# Fitting a nanobody to a DUF4279 protein

The surface covered by this binder combines an exposed strand, nearby loops and a helical face that mixes charged and nonpolar side chains. It belongs to a DUF4279 domain-containing protein from Nonomuraea. The binder is a 119-residue nanobody, which reaches this surface with its three binding loops, CDR1, CDR2 and CDR3. All structures and binding changes here are computed, not measured.

Target sequence: MRIEHSATLRIMSDVHSPIEISEALGVRPSAVTHTGDWELEASAHGNEASLEELIRAVTDPLLGLADKLASLASQGATIELHLTRDLLGPGAGALCFMLDAPVIKLLGEVGAEVWIDEYDEVEWERNAHTPSA

Starting nanobody: QVQLVESGGGLVQAGGSLRLSCAASGSIENVISMGWYRQAPGKQRELVATIYSNGYTNYADSVKGRFTISRDNAKNTVYLQMNSLKPEDTAVYYCRHLGLRGGTVTAYWGQGTQVTVSS

The two are predicted to dock like this:
Amino acid sequence: MRIEHSATLRIMSDVHSPIEISEALGVRPSAVTHTGDWELEASAHGNEASLEELIRAVTDPLLGLADKLASLASQGATIELHLTRDLLGPGAGALCFMLDAPVIKLLGEVGAEVWIDEYDEVEWERNAHTPSA
Amino acid sequence: QVQLVESGGGLVQAGGSLRLSCAASGSIENVISMGWYRQAPGKQRELVATIYSNGYTNYADSVKGRFTISRDNAKNTVYLQMNSLKPEDTAVYYCRHLGLRGGTVTAYWGQGTQVTVSS
């Protein structure tokens, strides 16, 4: 299976800095974006981990913190779970994943949105070599 | 890096029990999950059971109610208690450790241990 995929839990705030978010949650981010967004990210090749496992990697540290996350959200923070698939070769297969009940409960309690992006890198490379009509 | 040492496989009669063990060592911070997969000859490797760092477990339908995964955090060891074994459970069983480092998830696999269930 020729897939790279990731799960990113992102907190965006005009009110709290990433340091303040980390202090409120007691959790260090794995990344801060150029725009100052607080992130937990997990990525893998498809043969090493499923998308469900990546989702758990970025949500498990936050299970039990729904009240703190909801407080950030009530003060204007936006919380997203962003799922990305990069299709790097033939035989990638169908997209299939499940959100476990603890994950659904967390996301619902904090008002998080789920975003899913898929990029076909093989098709992109093929189109890049095709002359303009 | 992570090293995995599996034990507990063998030959058992149908209806019998076995307990597999998998001890993890090395760079084992930030564990996402540990689990067991199995592969019978001519078949694809399949999930048997997974236990996540928060204690959540997941089982293949074919083993629910018969197999139990558990973890001893002090020993960094996971166990698979296999009861009511059937000839269909015959396979090589592999331990898998799934870890997170710097945003990258890496799977480590044991060497496999043979489980053979005679009818």

Numbering runs sequentially along each chain, without an antibody scheme. Every mutation is in the nanobody, and each design is built from and compared with the best one so far, called the reference.

## 1. A107D

Does the nanobody attach better after A107D? No, it is predicted to attach far less well. The backbone of A107, in CDR3, hydrogen-bonds to target E48, whereas the mutant has no reliable placement on the target. Aspartate puts a negative charge near that glutamate, so repulsion is a plausible cause.

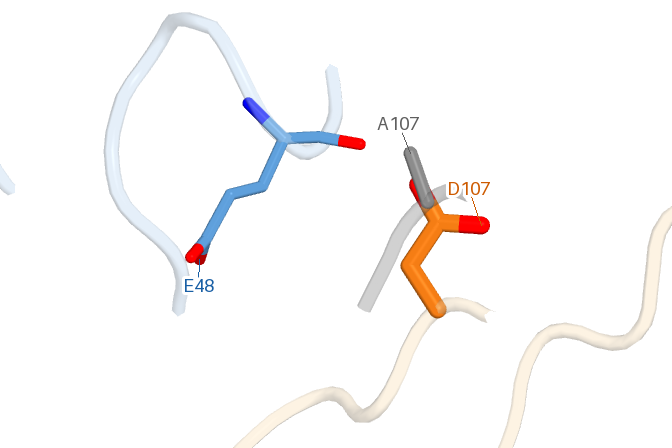
A107D beside target E48, with the old side chain in gray, the new one in orange and the target in blue. Each close-up shows one of several predicted models, with close polar atoms joined by dashes; the text follows the consensus of the predictions, so the two can differ.

## 2. L98W

Would you expect a stronger or weaker binder from L98W? Much weaker, by prediction. L98 in CDR3 rests against target A49 and E53. With tryptophan, no convincing complex emerges, perhaps because the double ring needs more room than this site offers.

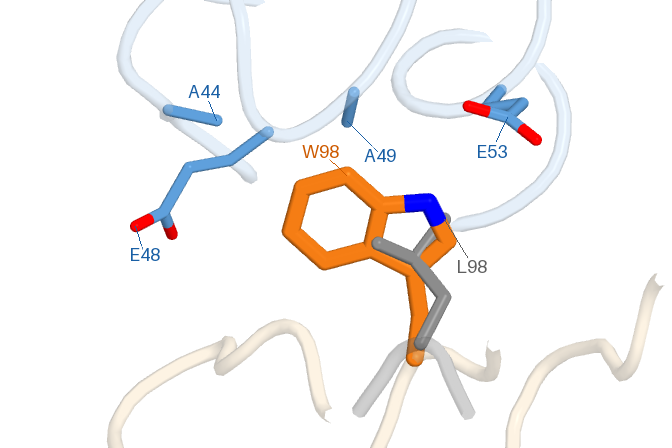
L98W overlaid on the reference pose, with target A44, E48, A49 and E53.

## 3. S33R

What does S33R do to binding? It badly impairs predicted binding. S33 in CDR1 only grazes target E53. Arginine could in principle pair with that acid, yet the mutant's position becomes uncertain, suggesting that its bulk outweighs any attraction.

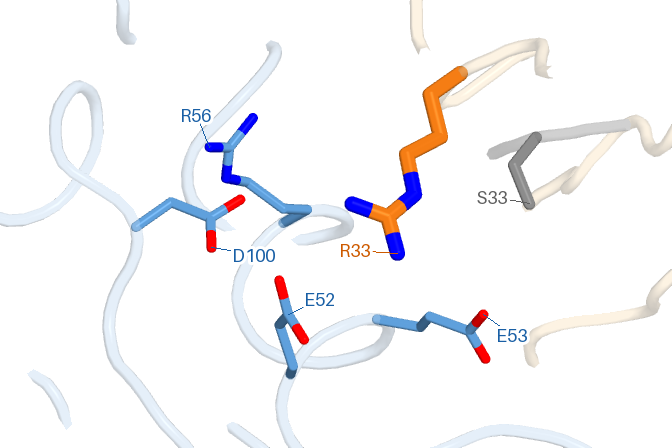
S33R with target E52, E53, R56 and D100.

## 4. V105I

Does V105I strengthen binding? No, modelled binding gets far weaker. V105 in CDR3 touches target A42, S43, A44 and L54, and its backbone hydrogen-bonds to that of S43. Isoleucine adds just one carbon, but the complex can no longer be placed with confidence. Space beside the target's strand may be tight.

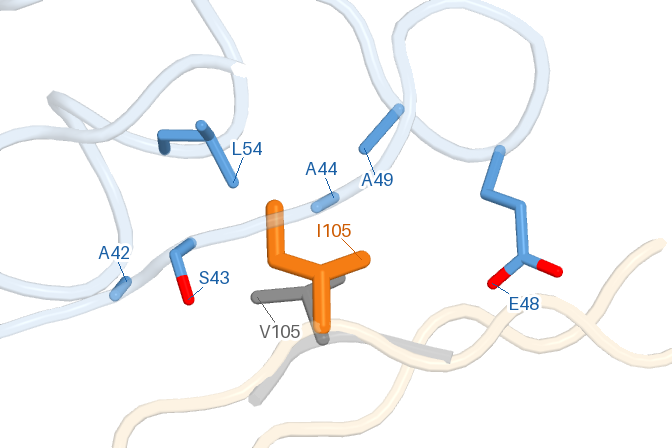
V105I overlaid on the reference pose, with target A42, S43, A44, E48, A49 and L54.

## 5. T106R

After T106R, does the nanobody hold on better? No, it is predicted to hold less well. T106 in CDR3 makes only glancing contact with target E48. The arginine design has no dependable bound arrangement, so contacts cannot explain why the opposite charge fails to help.

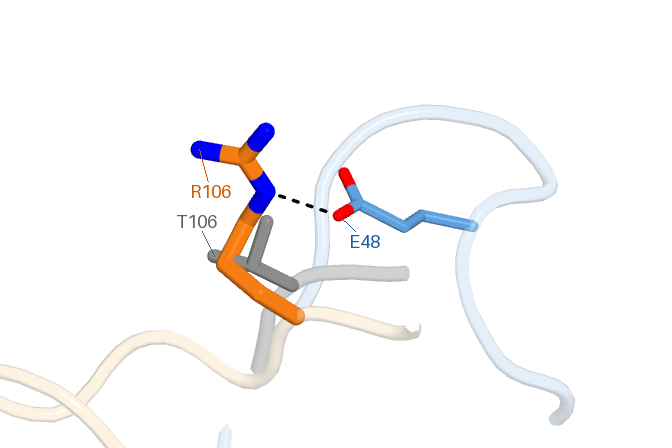
T106R near target E48.

## 6. L98Y

Would L98Y make a stronger or weaker binder? Far weaker in the prediction. Leucine's fit against target A49 and E53 gives way to an ill-defined complex. Since both tyrosine and tryptophan fare badly, this site probably cannot accommodate a large aromatic ring.

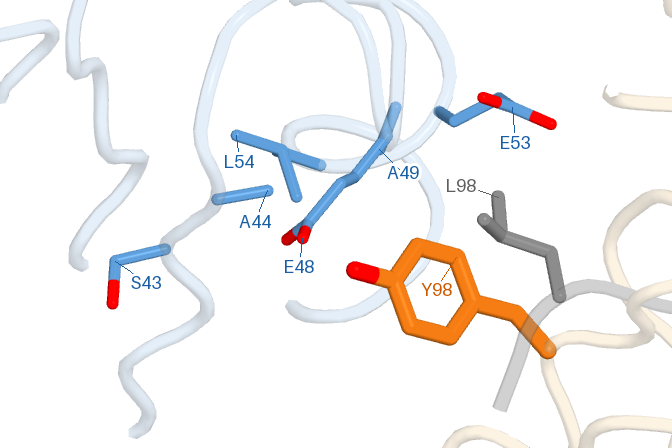
L98Y with target S43, A44, E48, A49, E53 and L54.

## 7. S53R

How does S53R affect binding? It sharply reduces computed binding. S53 in CDR2 lightly brushes target D60, and the mutant finds no trustworthy position. Once again, a nearby acid seems insufficient to make room for arginine. The starting nanobody remains the reference.

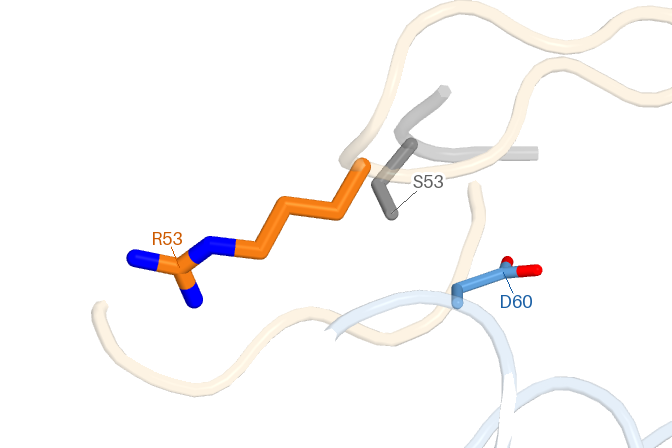
S53R near target D60.

## 8. I32V

Does I32V strengthen binding? Yes, predicted binding is stronger. Both side chains sit against target A57 from CDR1, while binder V105 loses its packing against target S43 and A44. The shorter valine may fit more comfortably, though the contacts do not explain the gain. This design becomes the reference.

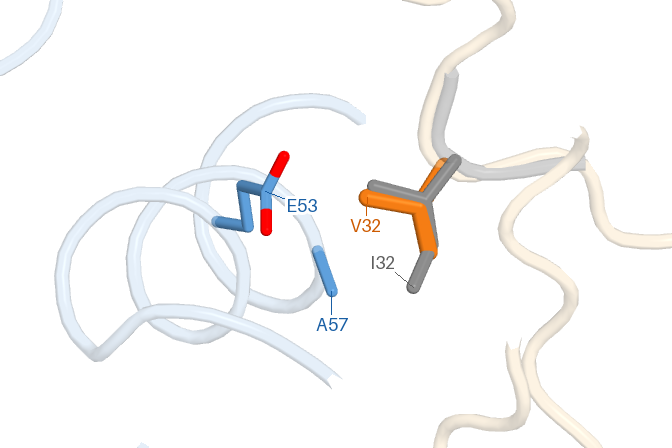
I32V with target E53 and A57.

## 9. N54D

Does the nanobody attach better with N54D? Yes, it is predicted to attach better. In the reference, N54 of CDR2 touches and hydrogen-bonds to target D60. Aspartate instead forms a salt bridge with target R56 and leans on target L63, while binder S33 gains a hydrogen bond to target E53. Adding a complementary charge with almost no change in size probably helps. N54D joins I32V in the reference.

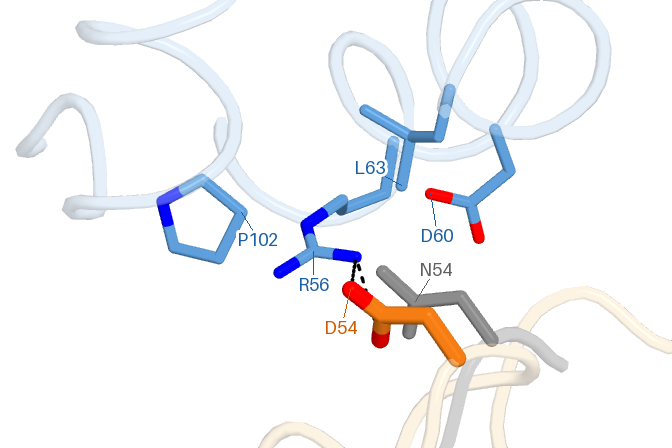
N54D with target R56, D60, L63 and P102.

## 10. L100P

Is the binder stronger or weaker with L100P? Weaker, as modelled. L100 in CDR3 lies against target A42, but proline keeps no consistent contact. Binder G103 loses its backbone bond to target S43, binder S53 its bond to target D60, and binder D54 its contact with target L63.

New packing, of binder S33 and T50 against target E53 and binder Y56 against target M98, does not compensate. Proline restricts the backbone and may reshape the loop enough to shift the whole interface.

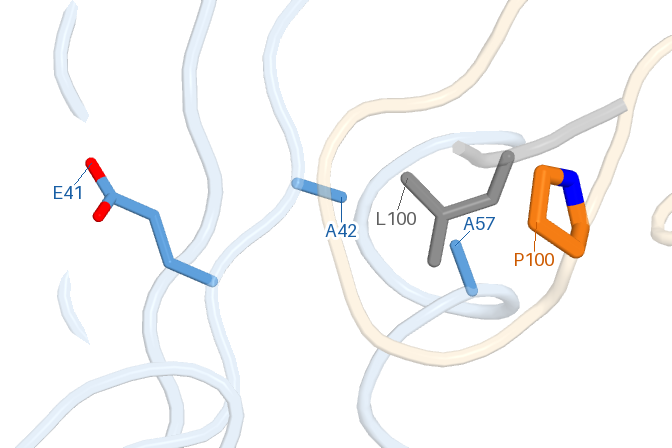
L100P with target E41, A42 and A57.

## 11. V105A

What does V105A do to binding? It improves predicted binding. Alanine gives up valine's contacts with target A49 and L54 but keeps the backbone bond to target S43. Binder V32 now reaches target R56, and binder R96 hydrogen-bonds to the backbone of target E48. Together with V105I, this suggests that a smaller side chain lets the nanobody settle better. The reference takes on V105A.

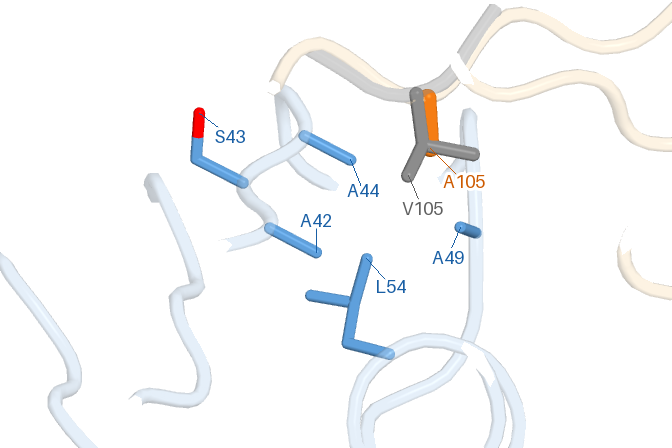
V105A with target A42, S43, A44, A49 and L54.

## 12. Y52W

Does Y52W tighten binding? No, computed binding weakens. Y52 in CDR2 lies across target E53 and R56. Tryptophan keeps both and adds target E52, so the contacts leave the loss unexplained. Touching more of the target need not mean fitting it better.

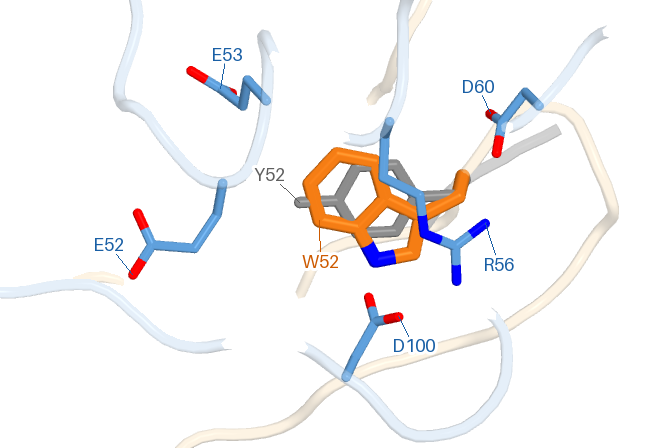
Y52W with target E52, E53, R56, D60 and D100.

## 13. L100E

Does the nanobody grip better after L100E? No, its predicted grip is weaker. Leucine's packing against target A42 is replaced by faint contact with target E41, A42 and A57. Glutamate and proline both lose that packing, which suggests that leucine's nonpolar reach matters.

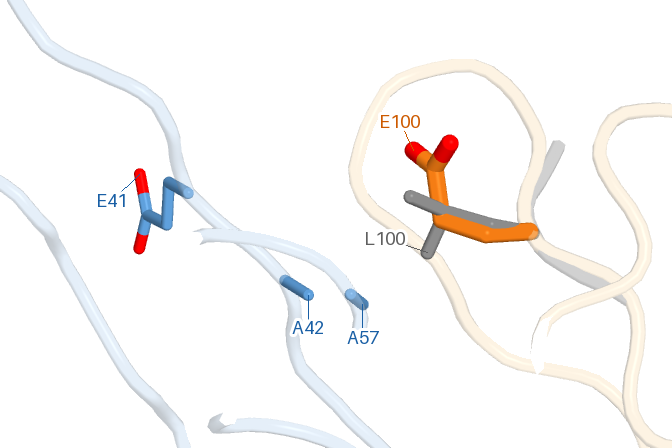
L100E with target E41, A42 and A57.

## 14. G103T

Would you call the G103T design stronger or weaker? Stronger, according to the prediction. Threonine preserves the hydrogen bonds between this CDR3 backbone and target S43, and adds packing against target E41. That contact, perhaps with reduced loop flexibility, may account for the gain. G103T is carried into the reference.

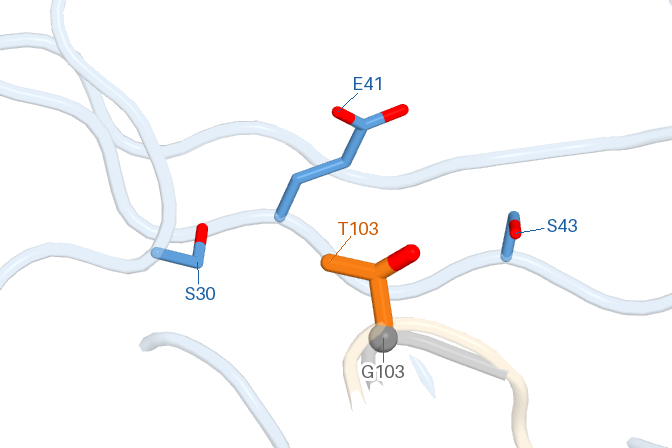
G103T with target S30, E41 and S43.

## 15. Y56N

What is the effect of Y56N? It impairs modelled binding. Y56 in CDR2 rests on target D100 and P102, whereas asparagine only skims these and target R56. Binder V32 also loses contact with target R56. The small amide probably cannot cover the surface that the ring does, and the reference keeps tyrosine.

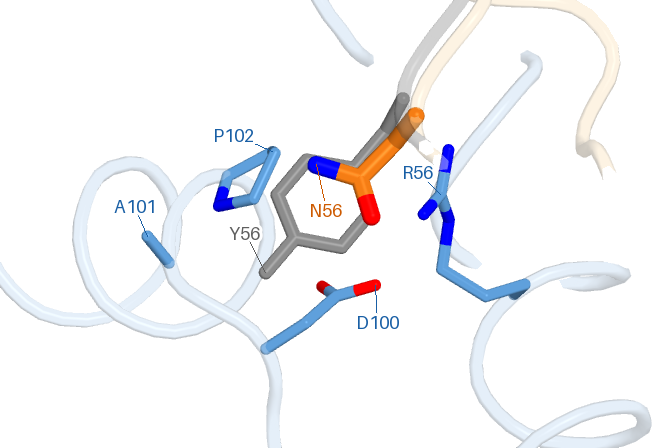
Y56N with target R56, D100, A101 and P102.

## What this target wants

The best design combines I32V, N54D, G103T and V105A. It is predicted to bind far better than the starting nanobody, and its interface is modelled with confidence.

Final nanobody: QVQLVESGGGLVQAGGSLRLSCAASGSIENVVSMGWYRQAPGKQRELVATIYSDGYTNYADSVKGRFTISRDNAKNTVYLQMNSLKPEDTAVYYCRHLGLRGTTATAYWGQGTQVTVSS

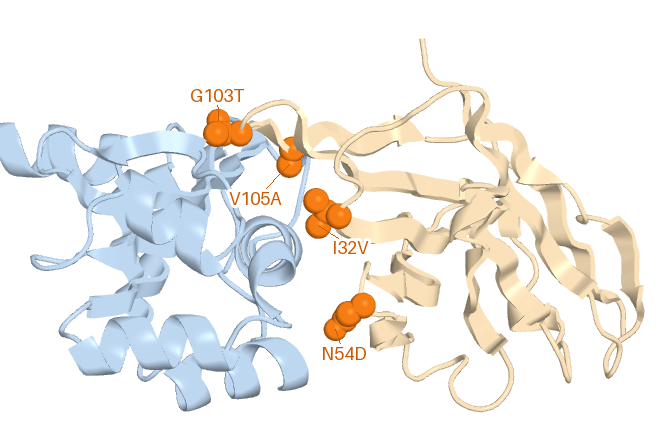
The final complex, with the target in pale blue, the nanobody in pale orange and the mutated side chains as orange spheres.

Along the target's strand, the predictions favor a CDR3 whose backbone bonds to target S43 from positions 103 and 105. Threonine suits 103, where it also meets target E41, and small alanine suits 105. Leucine is preferred at binder position 100, against target A42, and at 98, against target A49 and E53. Binder A107 supplies a backbone bond to target E48.

On the helical face, the favored design pairs binder R96 with target E53 and binder D54 with target R56. Its small serines at 33 and 53 hydrogen-bond to target E53 and D60, respectively. Compact V32 meets target R56 and A57, while the binder's tyrosines cover target E53 and R56 from position 52, and target D100 and P102 from position 56.

The predictions disfavor extra bulk at binder positions 52, 98 and 105, aspartate at 107, proline or glutamate at 100, and asparagine at 56. They also disfavor arginine at 33, 53 and 106, despite the neighboring acids: on this surface, a complementary charge appears to help only where the side chain also fits.